# Designing a minibinder against a B3/B4 domain protein

The target is a B3/B4 tRNA-binding domain-containing protein from the DPANN group of archaea, and the sequence used may be just one domain of it.

Target sequence: MEVTIKDDCRNSELIVGHLVIEGIENAKNRNNRIEKLVSVLEKEIKENSANFLNNERINAYERFINSSKSAIASTACGPKILVELILKSGHLPKISRAVDCMNIVSIRSGLTFSMWNKDLIKGNIVYKMSNGKEKYWPFMGEEVELLKDEVAAFDDEKVLCLVRYRDSKYAPTTIETKNLVVHVQGVAGIKREAIENALDEIERLLVENVKGKVVEKKIIMI

The site combines helical surface with several loops. A loop from Ser68 to Ala76 leads into a helix bearing Lys80, Ile81, Glu84, Leu85, Lys88 and Ser89. Other loops contribute Phe139, Met140, Tyr165 and Arg166. The binder is a helical protein of 88 residues.

Starting binder: MKKKKVKNVDEVYEVIEEIIKAYKEELKNGSNKEAYEEASKYISEQYDLQEMIDLVIEEMEEGDEDQEKLRFLLEVLMDVDELLSYAK

Computed backbone of the complex, before any changes:
Amino acid sequence: MEVTIKDDCRNSELIVGHLVIEGIENAKNRNNRIEKLVSVLEKEIKENSANFLNNERINAYERFINSSKSAIASTACGPKILVELILKSGHLPKISRAVDCMNIVSIRSGLTFSMWNKDLIKGNIVYKMSNGKEKYWPFMGEEVELLKDEVAAFDDEKVLCLVRYRDSKYAPTTIETKNLVVHVQGVAGIKREAIENALDEIERLLVENVKGKVVEKKIIMI
Amino acid sequence: MKKKKVKNVDEVYEVIEEIIKAYKEELKNGSNKEAYEEASKYISEQYDLQEMIDLVIEEMEEGDEDQEKLRFLLEVLMDVDELLSYAK
Repeated sequence: MEVTIKDDCRNSELIVGHLVIEGIENAKNRNNRIEKLVSVLEKEIKENSANFLNNERINAYERFINSSKSAIASTACGPKILVELILKSGHLPKISRAVDCMNIVSIRSGLTFSMWNKDLIKGNIVYKMSNGKEKYWPFMGEEVELLKDEVAAFDDEKVLCLVRYRDSKYAPTTIETKNLVVHVQGVAGIKREAIENALDEIERLLVENVKGKVVEKKIIMI
Repeated sequence: MKKKKVKNVDEVYEVIEEIIKAYKEELKNGSNKEAYEEASKYISEQYDLQEMIDLVIEEMEEGDEDQEKLRFLLEVLMDVDELLSYAK
């Protein structure tokens, strides 16, 4: 599939890592490898949360989020929220094996990710500014109209995610999902190498823990 | 006066809908951050935020409810909590 970034997003300095894996075997439960990785991560966060909350990548996302207007209320980036969830609740929530892999890499890299059911994506993916009339279906609640000039990923028909926030409900990953598209999204202040390393890490974790075959892997920039 | 009591996760969800409604109203008059700060302040005057956080965490530990739903409820409450700590 083609993935492009429109010129209207130039000031966001997006760098997108794109990965497609087909034929996965997702599951509700973690395997032993994922449980060990989560346990170690939880301990590291509890013992030294500052290393996970105060870094250049988190700061870059917060500047991006604070400089943008959105129909959706939120002020924190994904990896920061995940660390704070662990500090507050004691645990990284069990979502599914594939999503848990993504959340581990998000926390360790300090980068935001999207994960979509490829079978629910129509055509190609475009990062562009919203026009103020698109529908966005948040995970909780009813569809809302986007404001104008929100940085979002679109397929041919719908909004896949808001870069400042999270994936829409139009293409969710579930236990039944067989084919994944995974994006890691860098914004201004995030280096290409960080995106490349995170993409390599998520590829490795998914292949090791939910199987499947990598069919696409690339970096997208203007 | 005394803050309203929230008994379960479904009622936490209703409070989050109130936050969203308040946010949308305030967004007409300001930036995202200002709108969310005002909505969060409005809700915190009526509800005990920590009680709602504790309810969601308890339900996550019991394991019977949809963990994705519980995660998102906790994320919104924590986002509100962080905002209120800066907006004071």

All structures here, and every gain, loss or lack of change, are computed estimates rather than measurements. Each mutant is made from the incumbent, the best design so far, and compared with it.

## The aromatic contacts and the target loops

The double swap Y36W and F72W is predicted to bind about as tightly as the starting design, which remains the incumbent. In binder helix 2, Trp36 keeps the tyrosine's contacts with target Ala73 and Thr75 but not Ser74. In helix 4, Trp72 still rests against target Phe139 and Met140 and adds a hydrogen bond to Tyr165. Binder Tyr13 and Asn32 lose hydrogen bonds to the target backbone, so gains and losses may cancel.

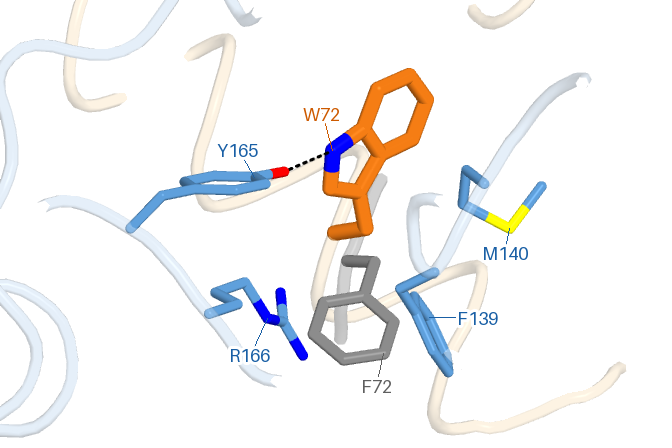
F72W beside target Phe139, Met140, Tyr165 and Arg166, with the old side chain in gray, the new one in orange and target residues in blue. The close-ups each come from a single predicted structure, whose polar contacts are dashed; the text follows the consensus of the predictions, so the two can differ.

K24R, in helix 1, is expected to be a stronger binder. The lysine only grazes target Val144, whereas the arginine lies against it and hydrogen-bonds to the backbone of target Ala71. Its longer reach and broad guanidinium group probably make this possible. This mutant becomes the incumbent.

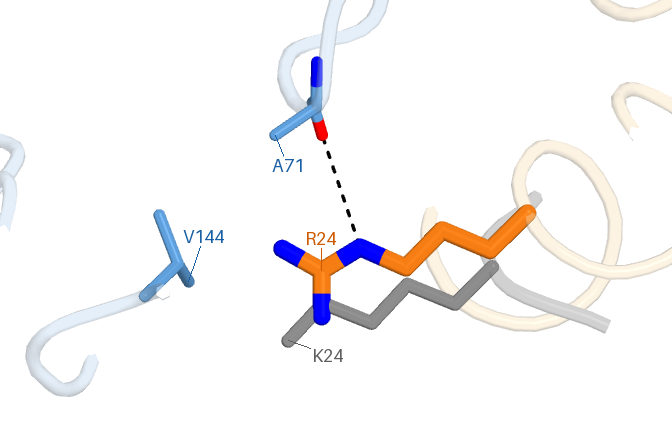
K24R with target Ala71 and Val144.

D79E, in helix 4, brings a large predicted gain. In the incumbent, Asp79 skims target Ser74, Thr75 and Ala76. Glu79 settles against Ser74 and hydrogen-bonds to the backbone of Thr75 and Ala76, suggesting that the extra methylene brings the carboxylate within reach of the loop's amide groups. Binder Tyr23 also gains a bond to the backbone of target Ile72, and binder Lys33 meets target Asn66, although some contacts fade, including that of Arg24 with Val144. Glu79 joins Arg24 in the new incumbent.

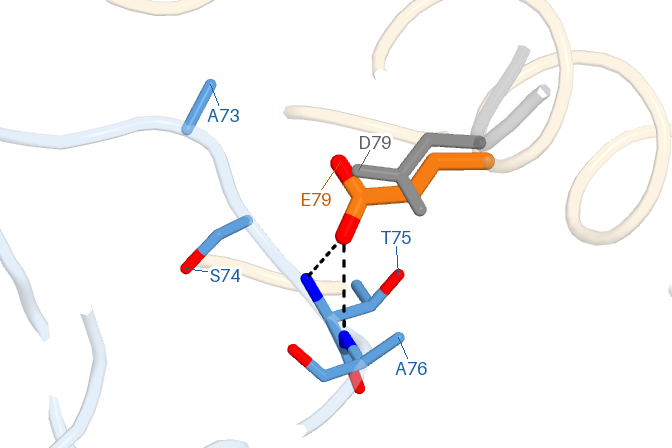
D79E and the target loop from Ala73 to Ala76.

## The rim of the interface

Combining G30N and E68Y gives a predicted loss, and neither is kept. Gly30, in a binder loop, hardly meets target Lys69, while Asn30 forms a backbone hydrogen bond to it. In helix 4, Tyr68 contacts target Ile95 where the glutamate contacted Phe139. Binder Phe72 also parts from Phe139, and Glu79 from target Ser74. The bulky tyrosine may disturb the seating of helix 4, but the two swaps cannot be separated.

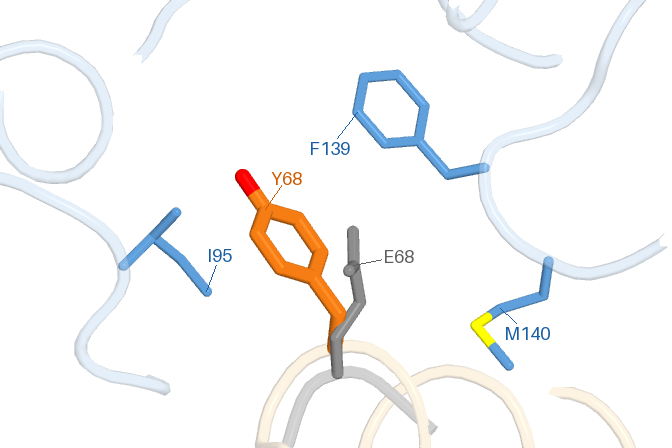
E68Y among target Ile95, Phe139 and Met140.

The mutant carrying R24E and I57P is predicted to bind more weakly and is set aside. Arg24 by now only brushes target Ala71 and Val144, and Glu24 has no stable contact. In helix 3, Ile57 lightly touches target Lys88, and the proline does little more with Lys88 and Ser89. Such faint contacts explain little. Proline, which lacks a backbone amide hydrogen, may strain the helix, and the charge reversal could also contribute.

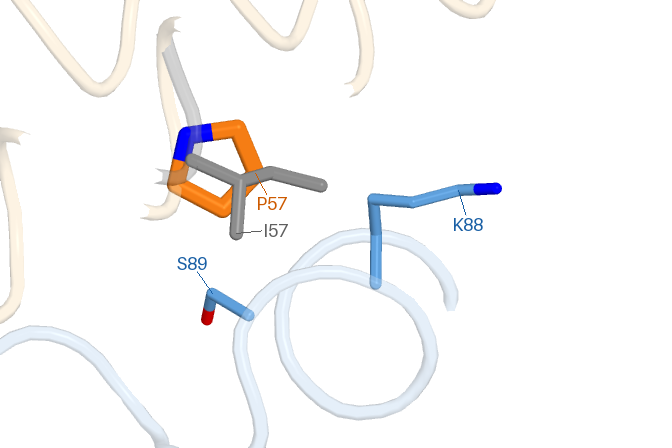
I57P near target Lys88 and Ser89.

## Around target Arg166 and Met140

With Y36F and E75M, the design is expected to be a much weaker binder, so the incumbent stays. Phe36 retains target Ala73 and Thr75 but loses Ser74. Glu75, in helix 4, lies against target Ile81 and Leu85 and forms a salt bridge with Arg166. Methionine touches Ile81, Tyr165 and Arg166 but cannot pair with the arginine's charge. The missing salt bridge is a plausible cause, though the tyrosine's hydroxyl is removed at the same time.

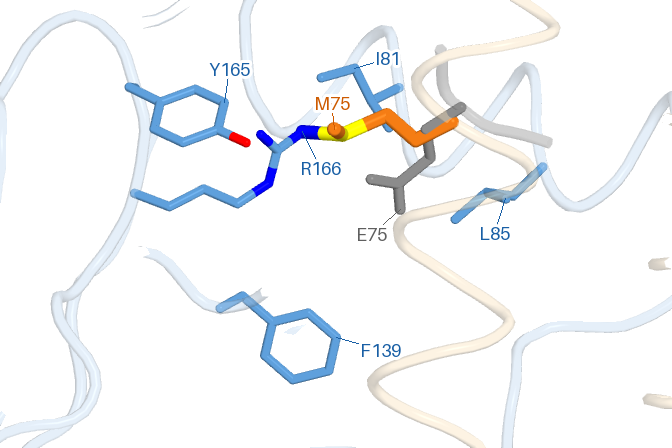
E75M with target Ile81, Leu85, Phe139, Tyr165 and Arg166.

Y13F, in helix 1, yields a predicted loss and is dropped. Both rings sit against target Met140, so the contacts do not account for the difference. The hydroxyl may have some value, since Tyr13 hydrogen-bonds to the backbone of target Gly141 in the starting model, but that bond is absent from the incumbent.

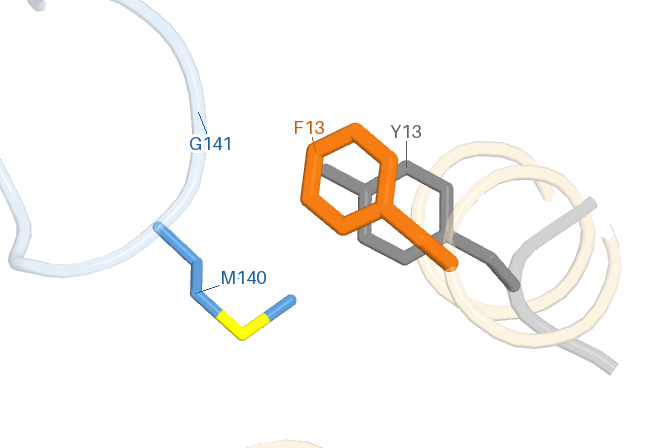
Y13F next to target Met140 and Gly141.

Weaker binding is also predicted for F72Q, which is not adopted. Phenylalanine covers both Phe139 and Met140 of the target, while glutamine holds only Phe139. Binder Ile16 picks up a contact with Met140, but Glu79 slips from target Ser74 and Lys33 from target Asn66. A flexible polar side chain is probably a poorer match than an aromatic ring for this hydrophobic patch.

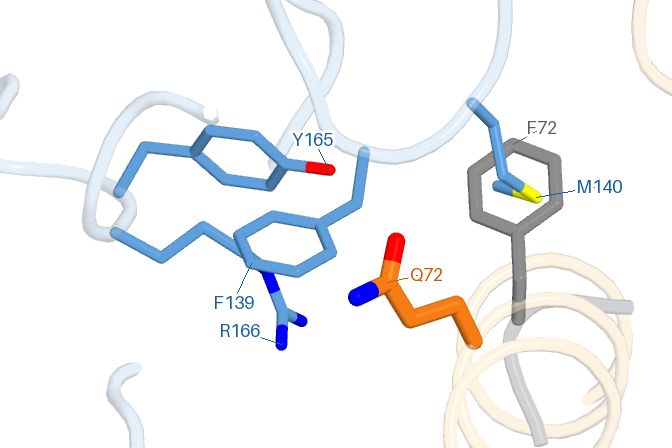
F72Q facing target Phe139, Met140, Tyr165 and Arg166.

## The target loop from Lys69 to Ala76

Pairing Y36W with E79D produces a large predicted loss, and the incumbent is unchanged. Trp36 again misses target Ser74. Asp79 touches and hydrogen-bonds to target Thr75 but gives up the glutamate's backbone bonds to Thr75 and Ala76. Binder Tyr23 and Leu27 lose hydrogen bonds to the same loop. Because D79E alone gave a large predicted gain, and Y36W appeared earlier in a neutral pair, the shorter acid is the likelier cause.

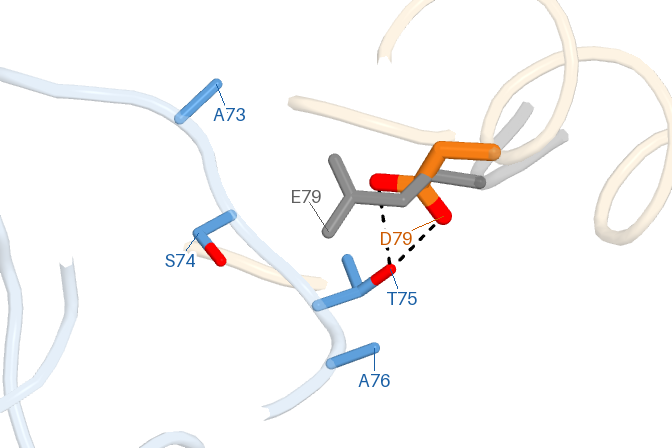
E79D alongside target Ala73, Ser74, Thr75 and Ala76.

L27D, in helix 1, is predicted to bind far more weakly and is discarded. Leu27 leans on target Lys69 and makes a backbone hydrogen bond with it. Asp27 finds no lasting partner, the binder shifts on the target, and binder Tyr23 and Tyr36 lose their hold on target Ser70 and Ser74, respectively. An acid might seem a natural partner for lysine, but the leucine appears to serve as nonpolar support for the lysine's long hydrocarbon stem.

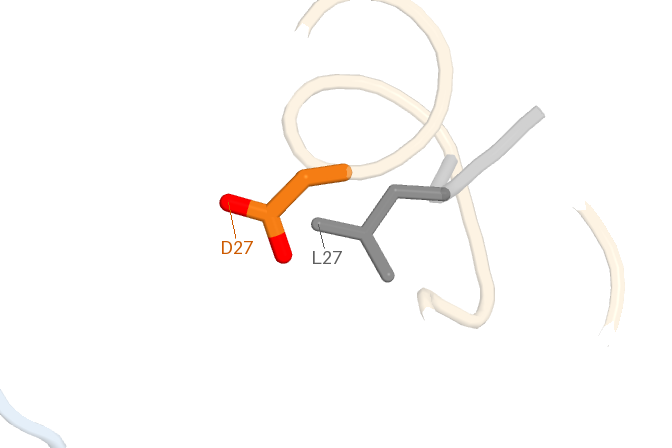
L27D, with the old binder superimposed on the new pose and no target residue near enough to draw.

## The flanks and the target helix

R24M together with E68D is expected to be a weaker binder, and both swaps are left behind. Met24 keeps a faint touch on target Ala71 but loses the arginine's light contact with Val144. Asp68 merely grazes target Phe139 and Met140, where the longer glutamate rested on Phe139. Binder Tyr23 also loses its bond to the Ile72 backbone. Reduced reach at either position could be responsible.

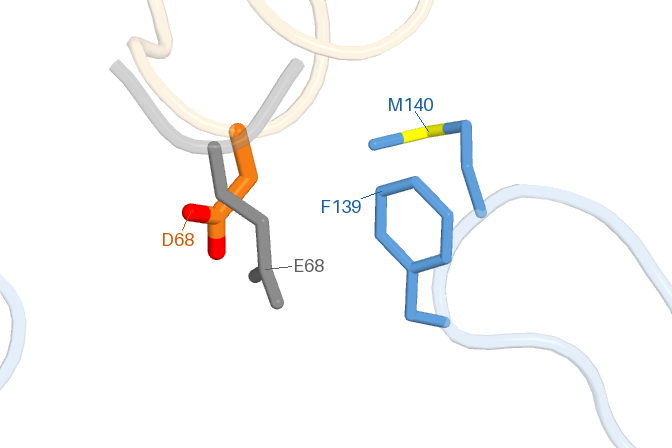
E68D near target Phe139 and Met140.

The swaps I57L and M78I are together predicted to bind more tightly. Ile57 scarcely reaches target Lys88, whereas Leu57 sits against Ser89. In helix 4, Ile78 keeps the methionine's contacts with target Glu84, Leu85 and Lys88. Binder Asp81 gains a salt bridge to Lys88, and Glu79 adds a hydrogen bond to target Thr75 and contact with Ala76. The pair may seat the binder more snugly on the target helix, though neither swap can be credited alone. Both enter the incumbent.

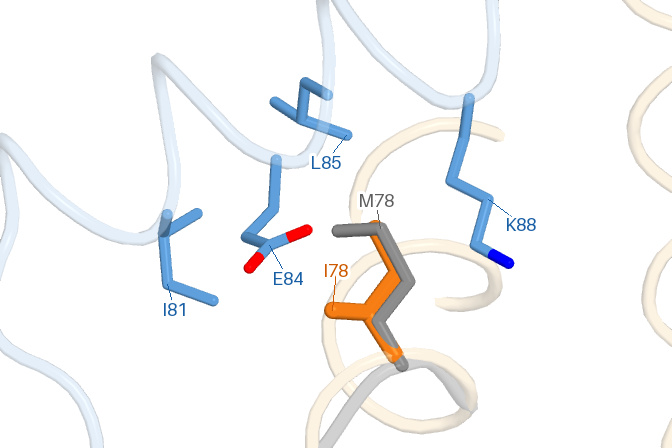
M78I against target Ile81, Glu84, Leu85 and Lys88.

Q50D, in helix 3, leaves predicted binding essentially unchanged and is not carried forward. Neither side chain makes a persistent contact with the target. The salt bridge between binder Asp81 and target Lys88 disappears, which suggests that it is not essential.

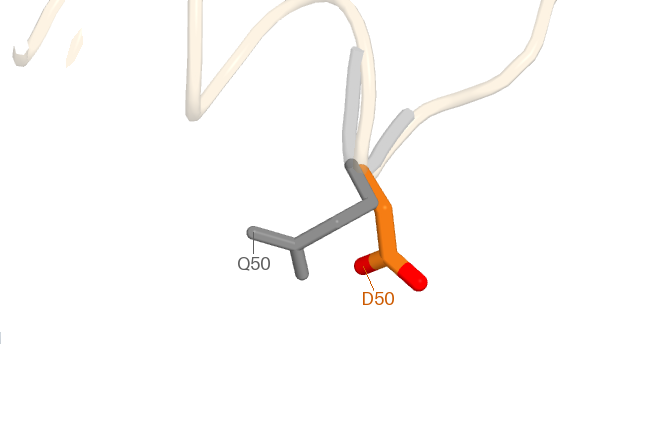
Q50D, with no target residue close enough to be shown.

## Charged residues and loop contacts

For K33E, in helix 2, the result is a predicted loss, so the lysine stays. Both side chains contact target Asn66. Binder Asn32 gains a hydrogen bond to Asn66, while binder Glu68 loses touch with target Met140. These changes offer no clear explanation, although a negative charge may be less welcome here than a positive one.

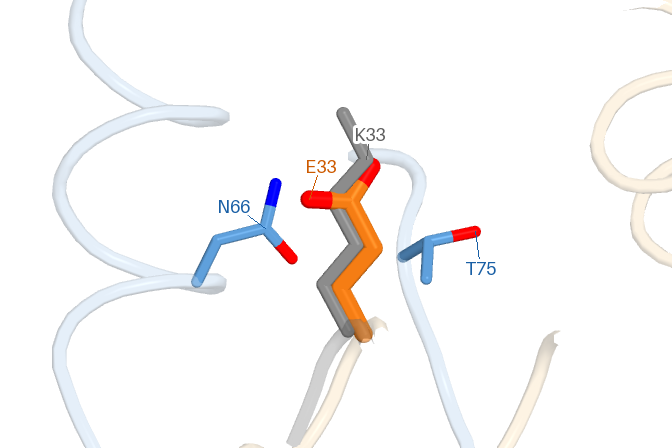
K33E with target Asn66 and Thr75.

E82I, in helix 4, is expected to be a far weaker binder and is rejected. Glu82 sits near target Glu62 and Glu84, which share its charge, but forms a salt bridge with Lys80. Isoleucine removes both the repulsion and the bridge, leaving contact with Glu84. Binder Asn32 also loses a hydrogen bond to target Arg164. The pairing with Lys80 seems to outweigh the nearby like charges.

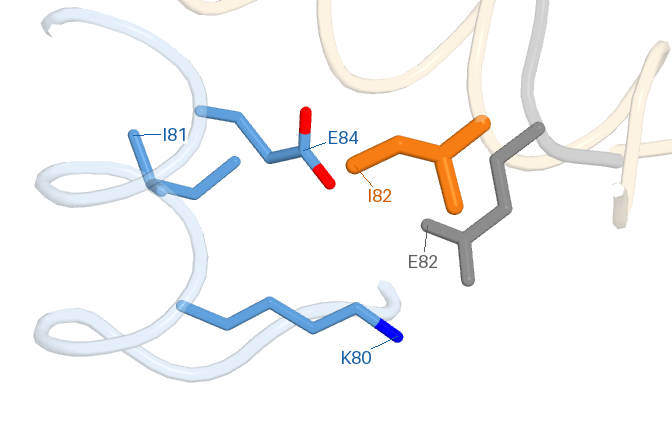
E82I beside target Lys80, Ile81 and Glu84.

A large predicted loss follows Y23W, in helix 1, and the incumbent stands. Tyr23 hydrogen-bonds to the backbone of target Ser70 and Ile72 while lying against Ile72 and Ala73. Tryptophan retains only Ala73, and nearby binder Leu27 loses its grip on target Lys69. The larger ring, which has no hydroxyl, probably cannot reproduce the tyrosine's fit to this loop.

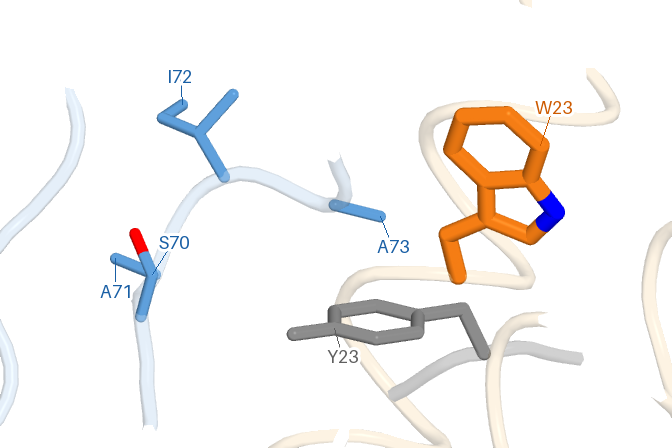
Y23W and the target loop from Ser70 to Ala73.

## What this target wants from a binder

The best design overall carries K24R, I57L, M78I and D79E. It is predicted to bind much more tightly than the starting design, and its interface is modelled with confidence.

Final binder: MKKKKVKNVDEVYEVIEEIIKAYREELKNGSNKEAYEEASKYISEQYDLQEMIDLVLEEMEEGDEDQEKLRFLLEVLIEVDELLSYAK

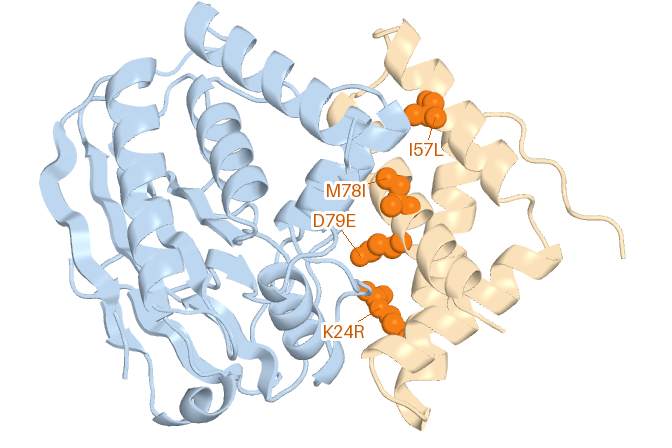
The final complex, with the target in pale blue, the binder in pale orange and side chains that differ from the start as orange spheres.

The predictions favor a close fit to the target loop from Lys69 to Ala76. Binder position 79 prefers glutamate, long enough to reach the loop's backbone, and position 23 prefers tyrosine, which combines hydrogen bonding with ring contact. Leucine at 27 supports target Lys69. Tyr36 also lines this loop, though it is never varied alone.

Along binder helix 4, the predictions favor an aromatic ring at 72 for target Phe139 and Met140, and glutamate at 82 for Lys80. Glutamate at 75, paired with target Arg166, looks worth keeping on less direct evidence. Nonpolar Leu57 and Ile78 are favored as a pair against the target helix. Arg24, Tyr13 and Lys33 are each preferred to the alternatives tried, although Arg24 and Tyr13 make no firm target contact in the final model.

The changes predicted to be most costly are shortening Glu79, putting aspartate at 27 or tryptophan at 23, and replacing Glu82 with isoleucine. Glutamine at 72 and the combination of Y36F with E75M are also best avoided.